A nanobody against glycine cleavage system H protein 1

The surface covered by this nanobody lay across a strand face, a short helical stretch and the adjoining loops of glycine cleavage system H protein 1 from Clostridia. It mixed aromatic and aliphatic side chains with many acidic ones. All structures and binding outcomes described here were computed, and none was measured in an experiment.

Target sequence, possibly a single domain of the protein: MKVLEDLYYSKDHVWVKVEGDKAYIGITDYAQDSLGDAEYIELPEVGTEFTAGDVLGVIESAKAASDVYIPVDGEVIEVNNAVAEDPSLVNSDPYGSWLVAVRLKDKAQVEKLMKAEEYKKFLET

Starting binder sequence: QVQLQESGGGLVQAGGSLRLSCAASGSISDSFQLTWYRQAPGKQREWVATMASGGRKVYASSVEGRFTLSRDNAKNTVYLQMNSLKPEDTAVYYCNLWYEPESYWGQGTQVTVSS

The predicted pose of the binder on its target:
Amino acid sequence: MKVLEDLYYSKDHVWVKVEGDKAYIGITDYAQDSLGDAEYIELPEVGTEFTAGDVLGVIESAKAASDVYIPVDGEVIEVNNAVAEDPSLVNSDPYGSWLVAVRLKDKAQVEKLMKAEEYKKFLET
Amino acid sequence: QVQLQESGGGLVQAGGSLRLSCAASGSISDSFQLTWYRQAPGKQREWVATMASGGRKVYASSVEGRFTLSRDNAKNTVYLQMNSLKPEDTAVYYCNLWYEPESYWGQGTQVTVSS
């Protein structure tokens, strides 16, 4: 399973890329592999406010519908329309297929997430 | 480290065609995603089309059937062929490159479609 350096990871297999006061959020290679071929993705509207642990969206495959849990507080400022239009992008390119970008409310929340080495270790359990 | 250069914008009559180019400098792998956005004055930036990793092409419904993405790997360039242009296609067109996990933007190229 591919794990990128320079990202943060949640126990729910969500990656976070911080860029100033923004964060891009997507699912990991491990998550997309476990999910199977994505057929539909439900994403929030721009302006939606989230608290860490909320469901930011749903990814549906032939096997299941999987909730995507946002690991940080933030307001949605951008939604990835290409992924909404072609959900299979999360399978072929999980780290290029960010789902939302949020404006972070508390950057310290990101520091509580796992870095790449911790996440790799987490996957081994 | 990666720089994007857009070109091909201009003035065209309704029904006409233009081809936009987004050229990436430097050495980049085939694992990139390139997206065209557009922004008309006073409006929010609008997604137009994405060339995903592996060459998959995705279009906004407003341009599907009229706009076509293509790629020249030798030149590290993605093209947006715009046919059957309408006045509502008038905007500054931007390319965005997602090259894991970095994101790069071009400066934009103006497209003006006269009625």

Residues are numbered sequentially along each chain, without an antibody numbering scheme. In the starting model, the binder's framework W47 and CDR2 residues T50 and V58 covered the target's helical region around A82 and E85, while binder R56 paired with target D86. CDR3 reached across to the target's strands. Each step made one change to the reference, the most favorable design up to that point, and was judged against it.

Introducing W98F in CDR3 was predicted to raise binding greatly. The tryptophan had rested against target W15, Y24, G96 and W98 and hydrogen-bonded to the backbone of Y95. Phenylalanine gave up that bond but kept the packing. Binder E100 lost both a salt bridge to target K2 and an unfavorable approach to D93, while binder S31 and Q33 gained hydrogen bonds to target D93 and N80. The smaller ring may have let CDR1 settle against the target. This variant became the reference.

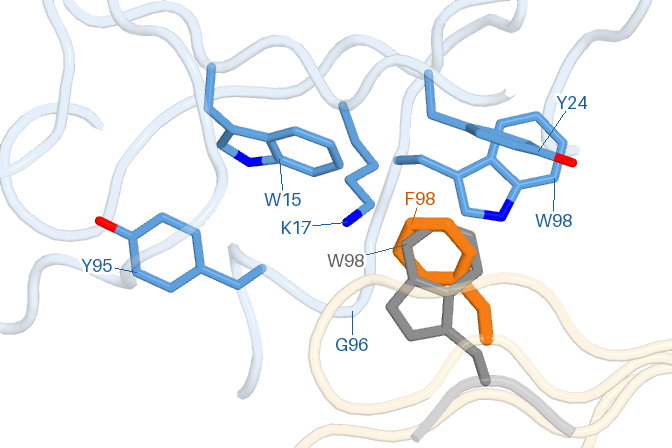
W98F beside target W15, K17, Y24, Y95, G96 and W98, with the old side chain in gray, the new one in orange and target residues in blue. Here and below, any dashes link polar atoms that lie close in one sampled model; only those that persist from model to model count as bonds in the text.

Applied to this binder, S103L in CDR3 was predicted to be highly detrimental. Serine had touched and hydrogen-bonded to target Y24, with its backbone bonded to E19. The leucine variant could not be placed reliably on the target, so its contacts were unknown, but the branched side chain may have needed more room than the site offered.

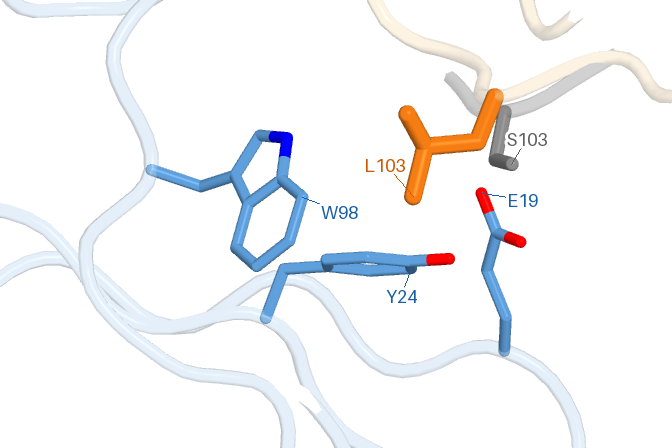
S103L laid onto the reference pose, with target E19, Y24 and W98.

In the G55D variant, the binder's predicted hold on the target was stronger. Neither glycine nor aspartate made a lasting target contact from this CDR2 position. Elsewhere, binder S31 gained a hydrogen bond to the backbone of target G96, P101 met target K17, and E102 came near the like-charged target E19. An indirect effect on loop shape was possible, although the contacts did not establish a cause. G55D was carried forward alongside W98F.

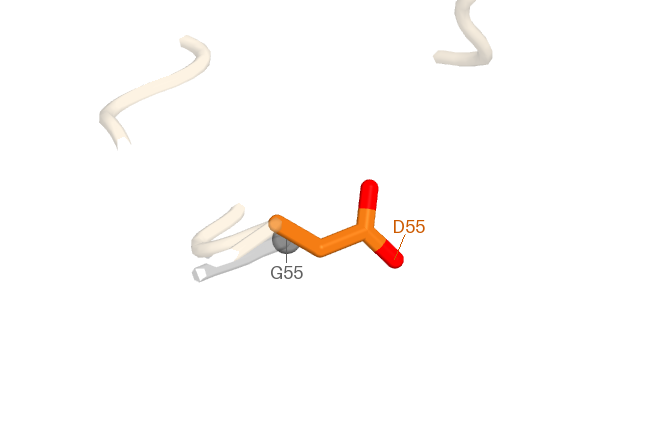
G55D, with no target residue near enough to be drawn.

The Q33A variant lost much of its predicted affinity. In CDR1, the glutamine had hydrogen-bonded to target N80 and S97 and lain against G96. Alanine offered neither the reach nor the amide for these bonds, a plausible reason why the model found no dependable arrangement for the complex.

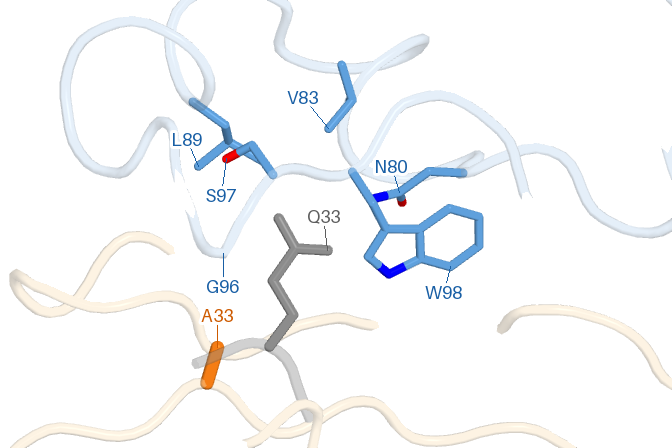
Q33A with target N80, V83, L89, G96, S97 and W98.

The computed effect of Q33T on binding was negative. Threonine only grazed target D93 and G96 and replaced neither of the glutamine's hydrogen bonds. Binder S31 and F32 also lost their bonds to the target loop, although CDR3 gained contacts with target K17. A polar group on a short side chain was apparently insufficient.

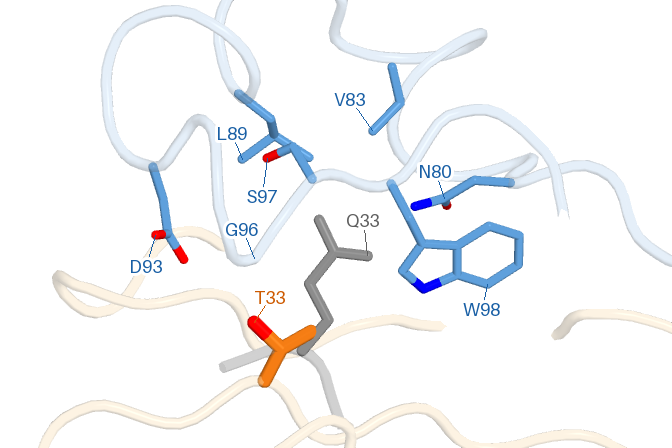
Q33T with target N80, V83, L89, D93, G96, S97 and W98.

Introducing R56K in CDR2 left predicted binding essentially intact. Arginine had formed a salt bridge with target D86, hydrogen-bonded to S88 and S92, and leaned on L89. Lysine retained only the S88 and L89 contacts, suggesting that the salt bridge contributed little. The reference kept its arginine.

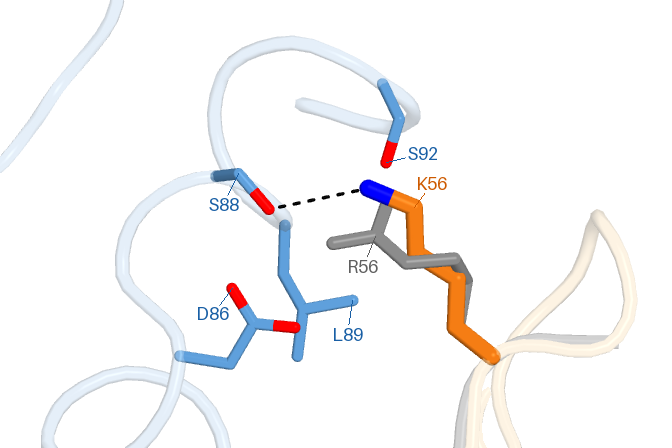
R56K with target D86, S88, L89 and S92.

F98G was predicted to be severely detrimental to binding. Removing the ring abolished its packing against target W15, Y24, G96 and W98, leaving a backbone hydrogen bond to Y24. Binder Y99 moved against target K17 and Y24, while S31 and F32 lost their hydrogen bonds. The neighboring tyrosine evidently could not substitute for a ring at position 98.

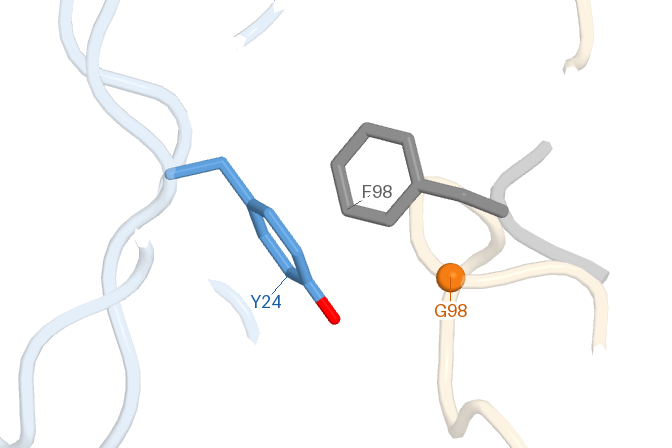
F98G with target Y24, the earlier binder laid onto the new pose.

With F98W, which restored the original residue while keeping D55, the modelled hold on the target was much weaker. Tryptophan regained its bond to the backbone of target Y95 and also touched K17. However, binder S31, F32 and Q33 lost hydrogen bonds to target G96, D93 and N80, respectively. Together with the first step, this suggested that the larger ring made its extra contacts at the expense of CDR1.

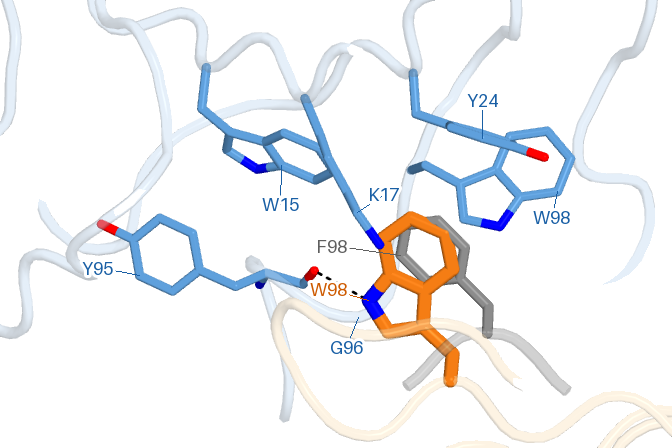
F98W with target W15, K17, Y24, Y95, G96 and W98.

The A52V variant suffered a large loss of predicted affinity. Alanine in CDR2 had just brushed target L89, and valine made fuller contact with it. Yet binder F32 and S53 lost their hydrogen bonds to target D93, and S31 lost its bond to G96. The added bulk probably held the binder away from this loop.

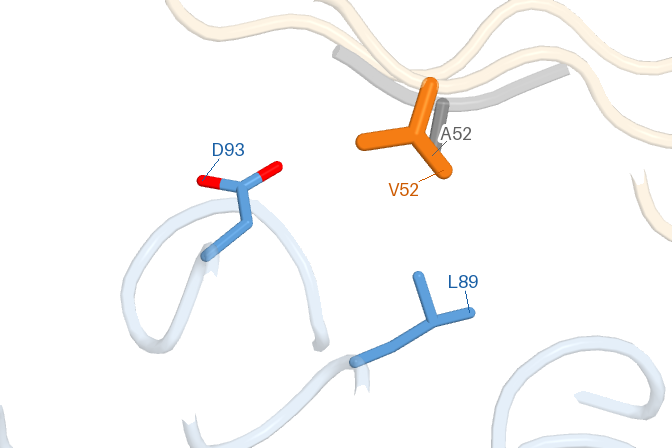
A52V with target L89 and D93.

The predicted effect of V58F was strongly negative. This CDR2 valine had fitted against target A82, E85 and D86, and with phenylalanine no credible binding pose emerged. A compact side chain seemed to suit the helical surface, where a rigid ring may have found no room.

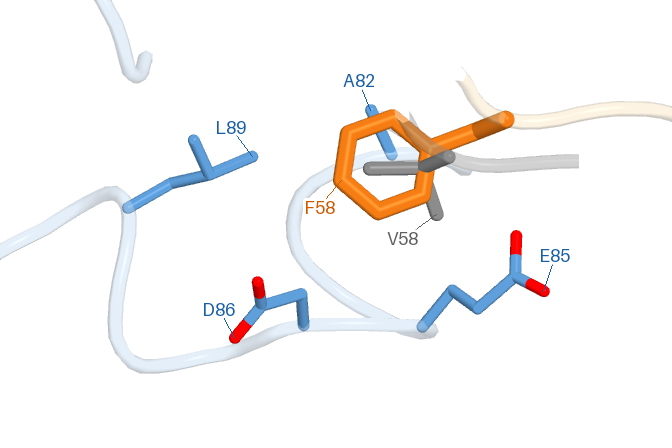
V58F with target A82, E85, D86 and L89.

Introducing S31D in CDR1 lowered predicted binding. Serine had hydrogen-bonded to target D93 and the backbone of G96. Aspartate lost both bonds and placed its negative charge near D93, which also lost its bonds to binder F32 and S53. Repulsion between the carboxylates was the likely cause.

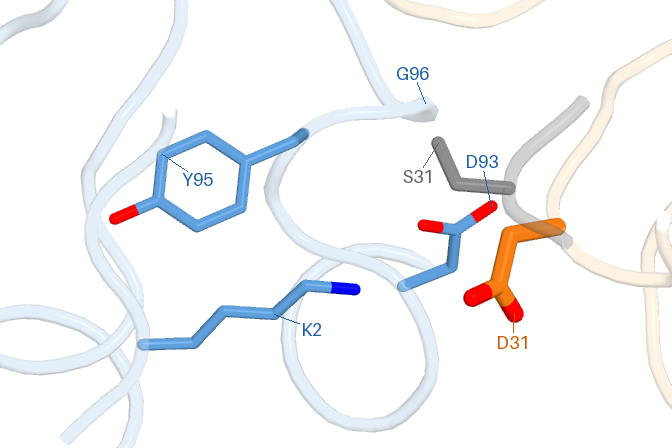
S31D with target K2, D93, Y95 and G96.

Applied to the reference, S103H was computed to be very unfavorable. Histidine preserved the backbone bond to target E19 and lay against E19 and Y24, but the serine's hydrogen bond to Y24 disappeared, as did the bond from binder S31 to target G96. As with leucine, excess size was a plausible explanation.

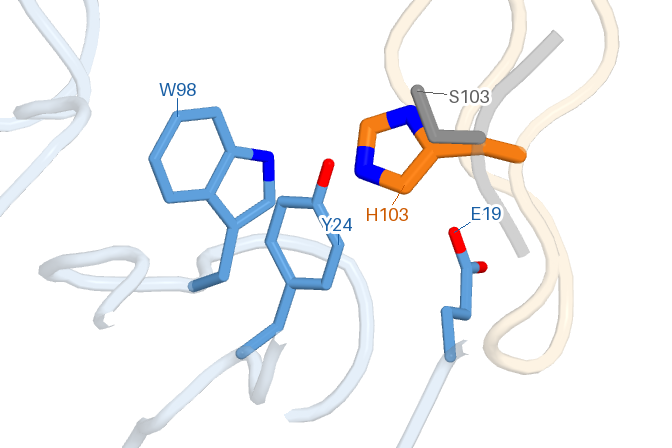
S103H with target E19, Y24 and W98.

In the Q33F variant, the binder's expected grip was far weaker. The ring touched target V83, L89, G96 and S97 but could not reproduce the amide's bonds to N80 and S97. Binder F32 lost its bond to target D93, and P101 left target L4 and L7. All three replacements thus pointed to a need for glutamine's combination of length and polarity.

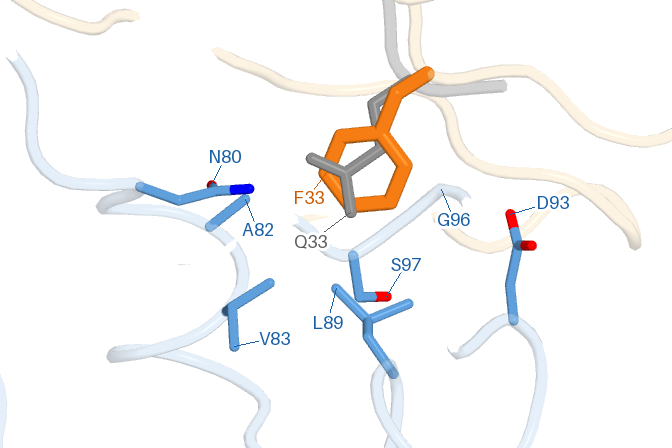
Q33F with target N80, A82, V83, L89, D93, G96 and S97.

The P101L variant gained predicted affinity. Like the proline before it in CDR3, leucine contacted target L4, L7 and K17. It may have fitted the two leucines and the lysine's hydrocarbon stem better, or freed the loop backbone, but the contacts alone did not explain the gain. Indeed, binder F32 lost its bond to target D93, and F98 lost touch with W15. The new reference carried W98F+G55D+P101L.

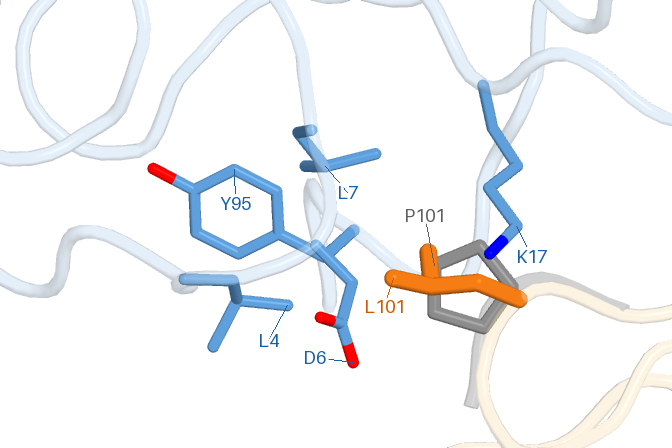
P101L with target L4, D6, L7, K17 and Y95.

The modelled effect of L101Y was negative. Tyrosine kept the contacts with target L4, L7 and K17 and extended to Y95. Touching more of the target brought no advantage, perhaps because a flat ring matched this patch less well than a flexible aliphatic chain.

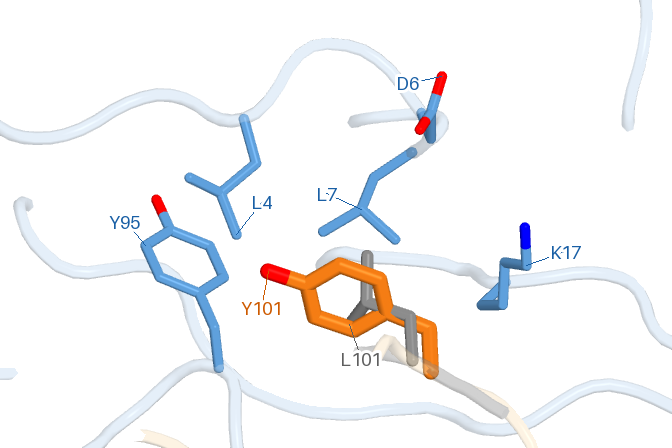
L101Y with target L4, D6, L7, K17 and Y95.

Introducing S103D was predicted to reduce binding. Aspartate maintained the serine's packing and hydrogen bond with target Y24, and added a salt bridge to K22 and a backbone bond to E19. It also brought its charge close to E19. That repulsion, together with the larger side chain, may have outweighed the additions.

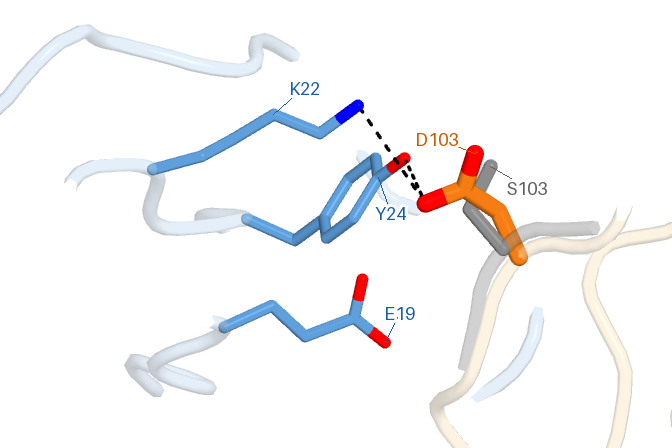
S103D with target E19, K22 and Y24.

L101F was predicted to be detrimental to binding. Phenylalanine added target W15 and Y95 to the leucine's partners, while binder Q33 lost its hydrogen bond to target S97. Since both aromatic residues fell short of leucine, the ring itself seemed a likelier problem than the tyrosine hydroxyl.

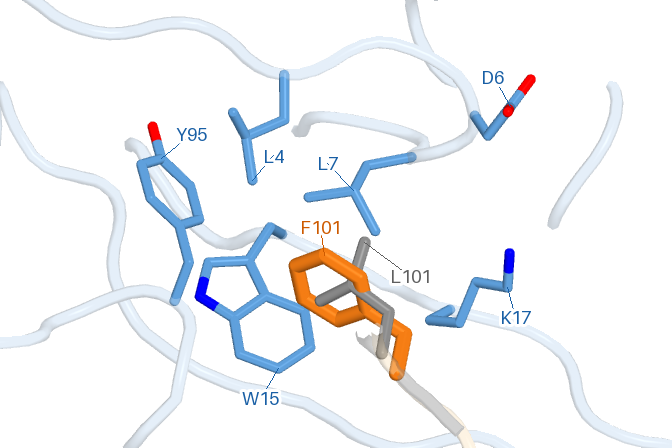
L101F with target L4, D6, L7, W15, K17 and Y95.

In the S103A variant, the predicted hold on the target was about the same. Alanine stayed against target Y24 without the serine's hydrogen bond. Given the results for leucine, histidine and aspartate, small size appeared to matter more here than the hydroxyl. Serine was retained.

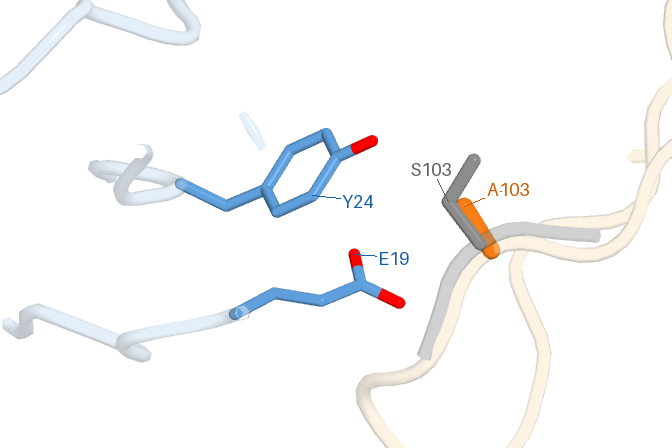
S103A with target E19 and Y24.

The R56S variant roughly kept its predicted affinity. Serine gave up the arginine's bonds to target D86, S88 and S92 and only skimmed L89. As the lysine variant had suggested, these interactions seemed dispensable, possibly because water competed well for them. The reference was unchanged.

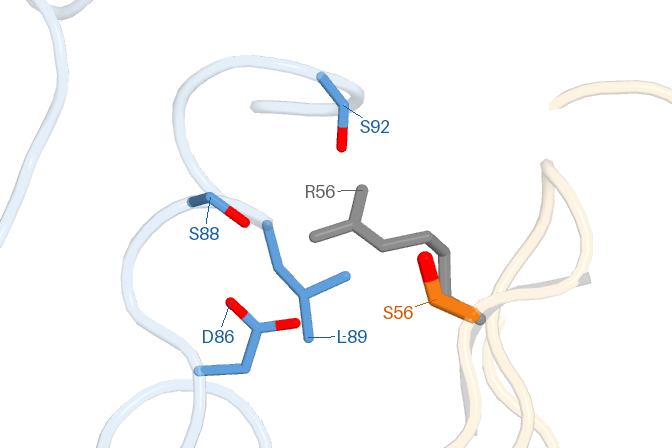
R56S with target D86, S88, L89 and S92.

The best design overall was W98F+G55D+P101L, which had a confidently modelled interface and was predicted to bind far better than the starting nanobody.

Final binder sequence: QVQLQESGGGLVQAGGSLRLSCAASGSISDSFQLTWYRQAPGKQREWVATMASGDRKVYASSVEGRFTLSRDNAKNTVYLQMNSLKPEDTAVYYCNLFYELESYWGQGTQVTVSS

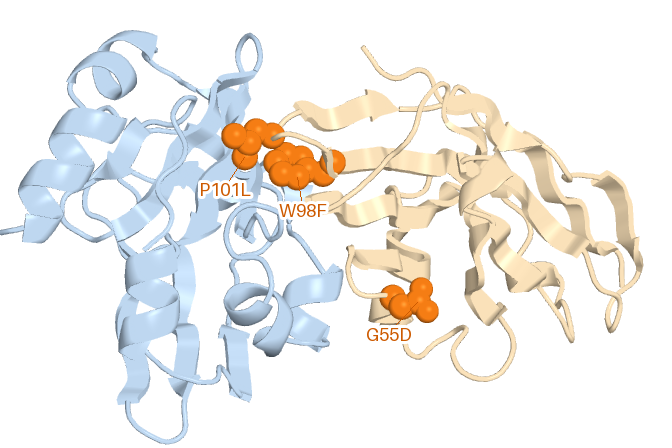
The whole final complex, with the target in pale blue, the binder in pale orange and the side chains that differ from the start as orange spheres.

On this target, the predictions favored close-fitting hydrophobic side chains combined with a preserved hydrogen-bond network. Binder position 98 was best served by phenylalanine against target Y24, G96 and W98, and position 101 by leucine against target L4, L7 and K17. The polar side of the interface called for binder Q33 reaching target N80 and S97, and neutral S31 beside target D93, which binder S53 also bonded. Compact residues were preferred at binder positions 52, 58 and 103. Aspartate at 55 helped without a lasting contact, position 56 tolerated lysine or serine, and the contacts of binder W47 and T50 persisted but went untested. The predictions argued against placing acidic groups at 31 or 103, beside target D93 and E19, against emptying position 98, and against larger side chains that gained local contacts while disturbing the bonds to the target loop from D93 to S97.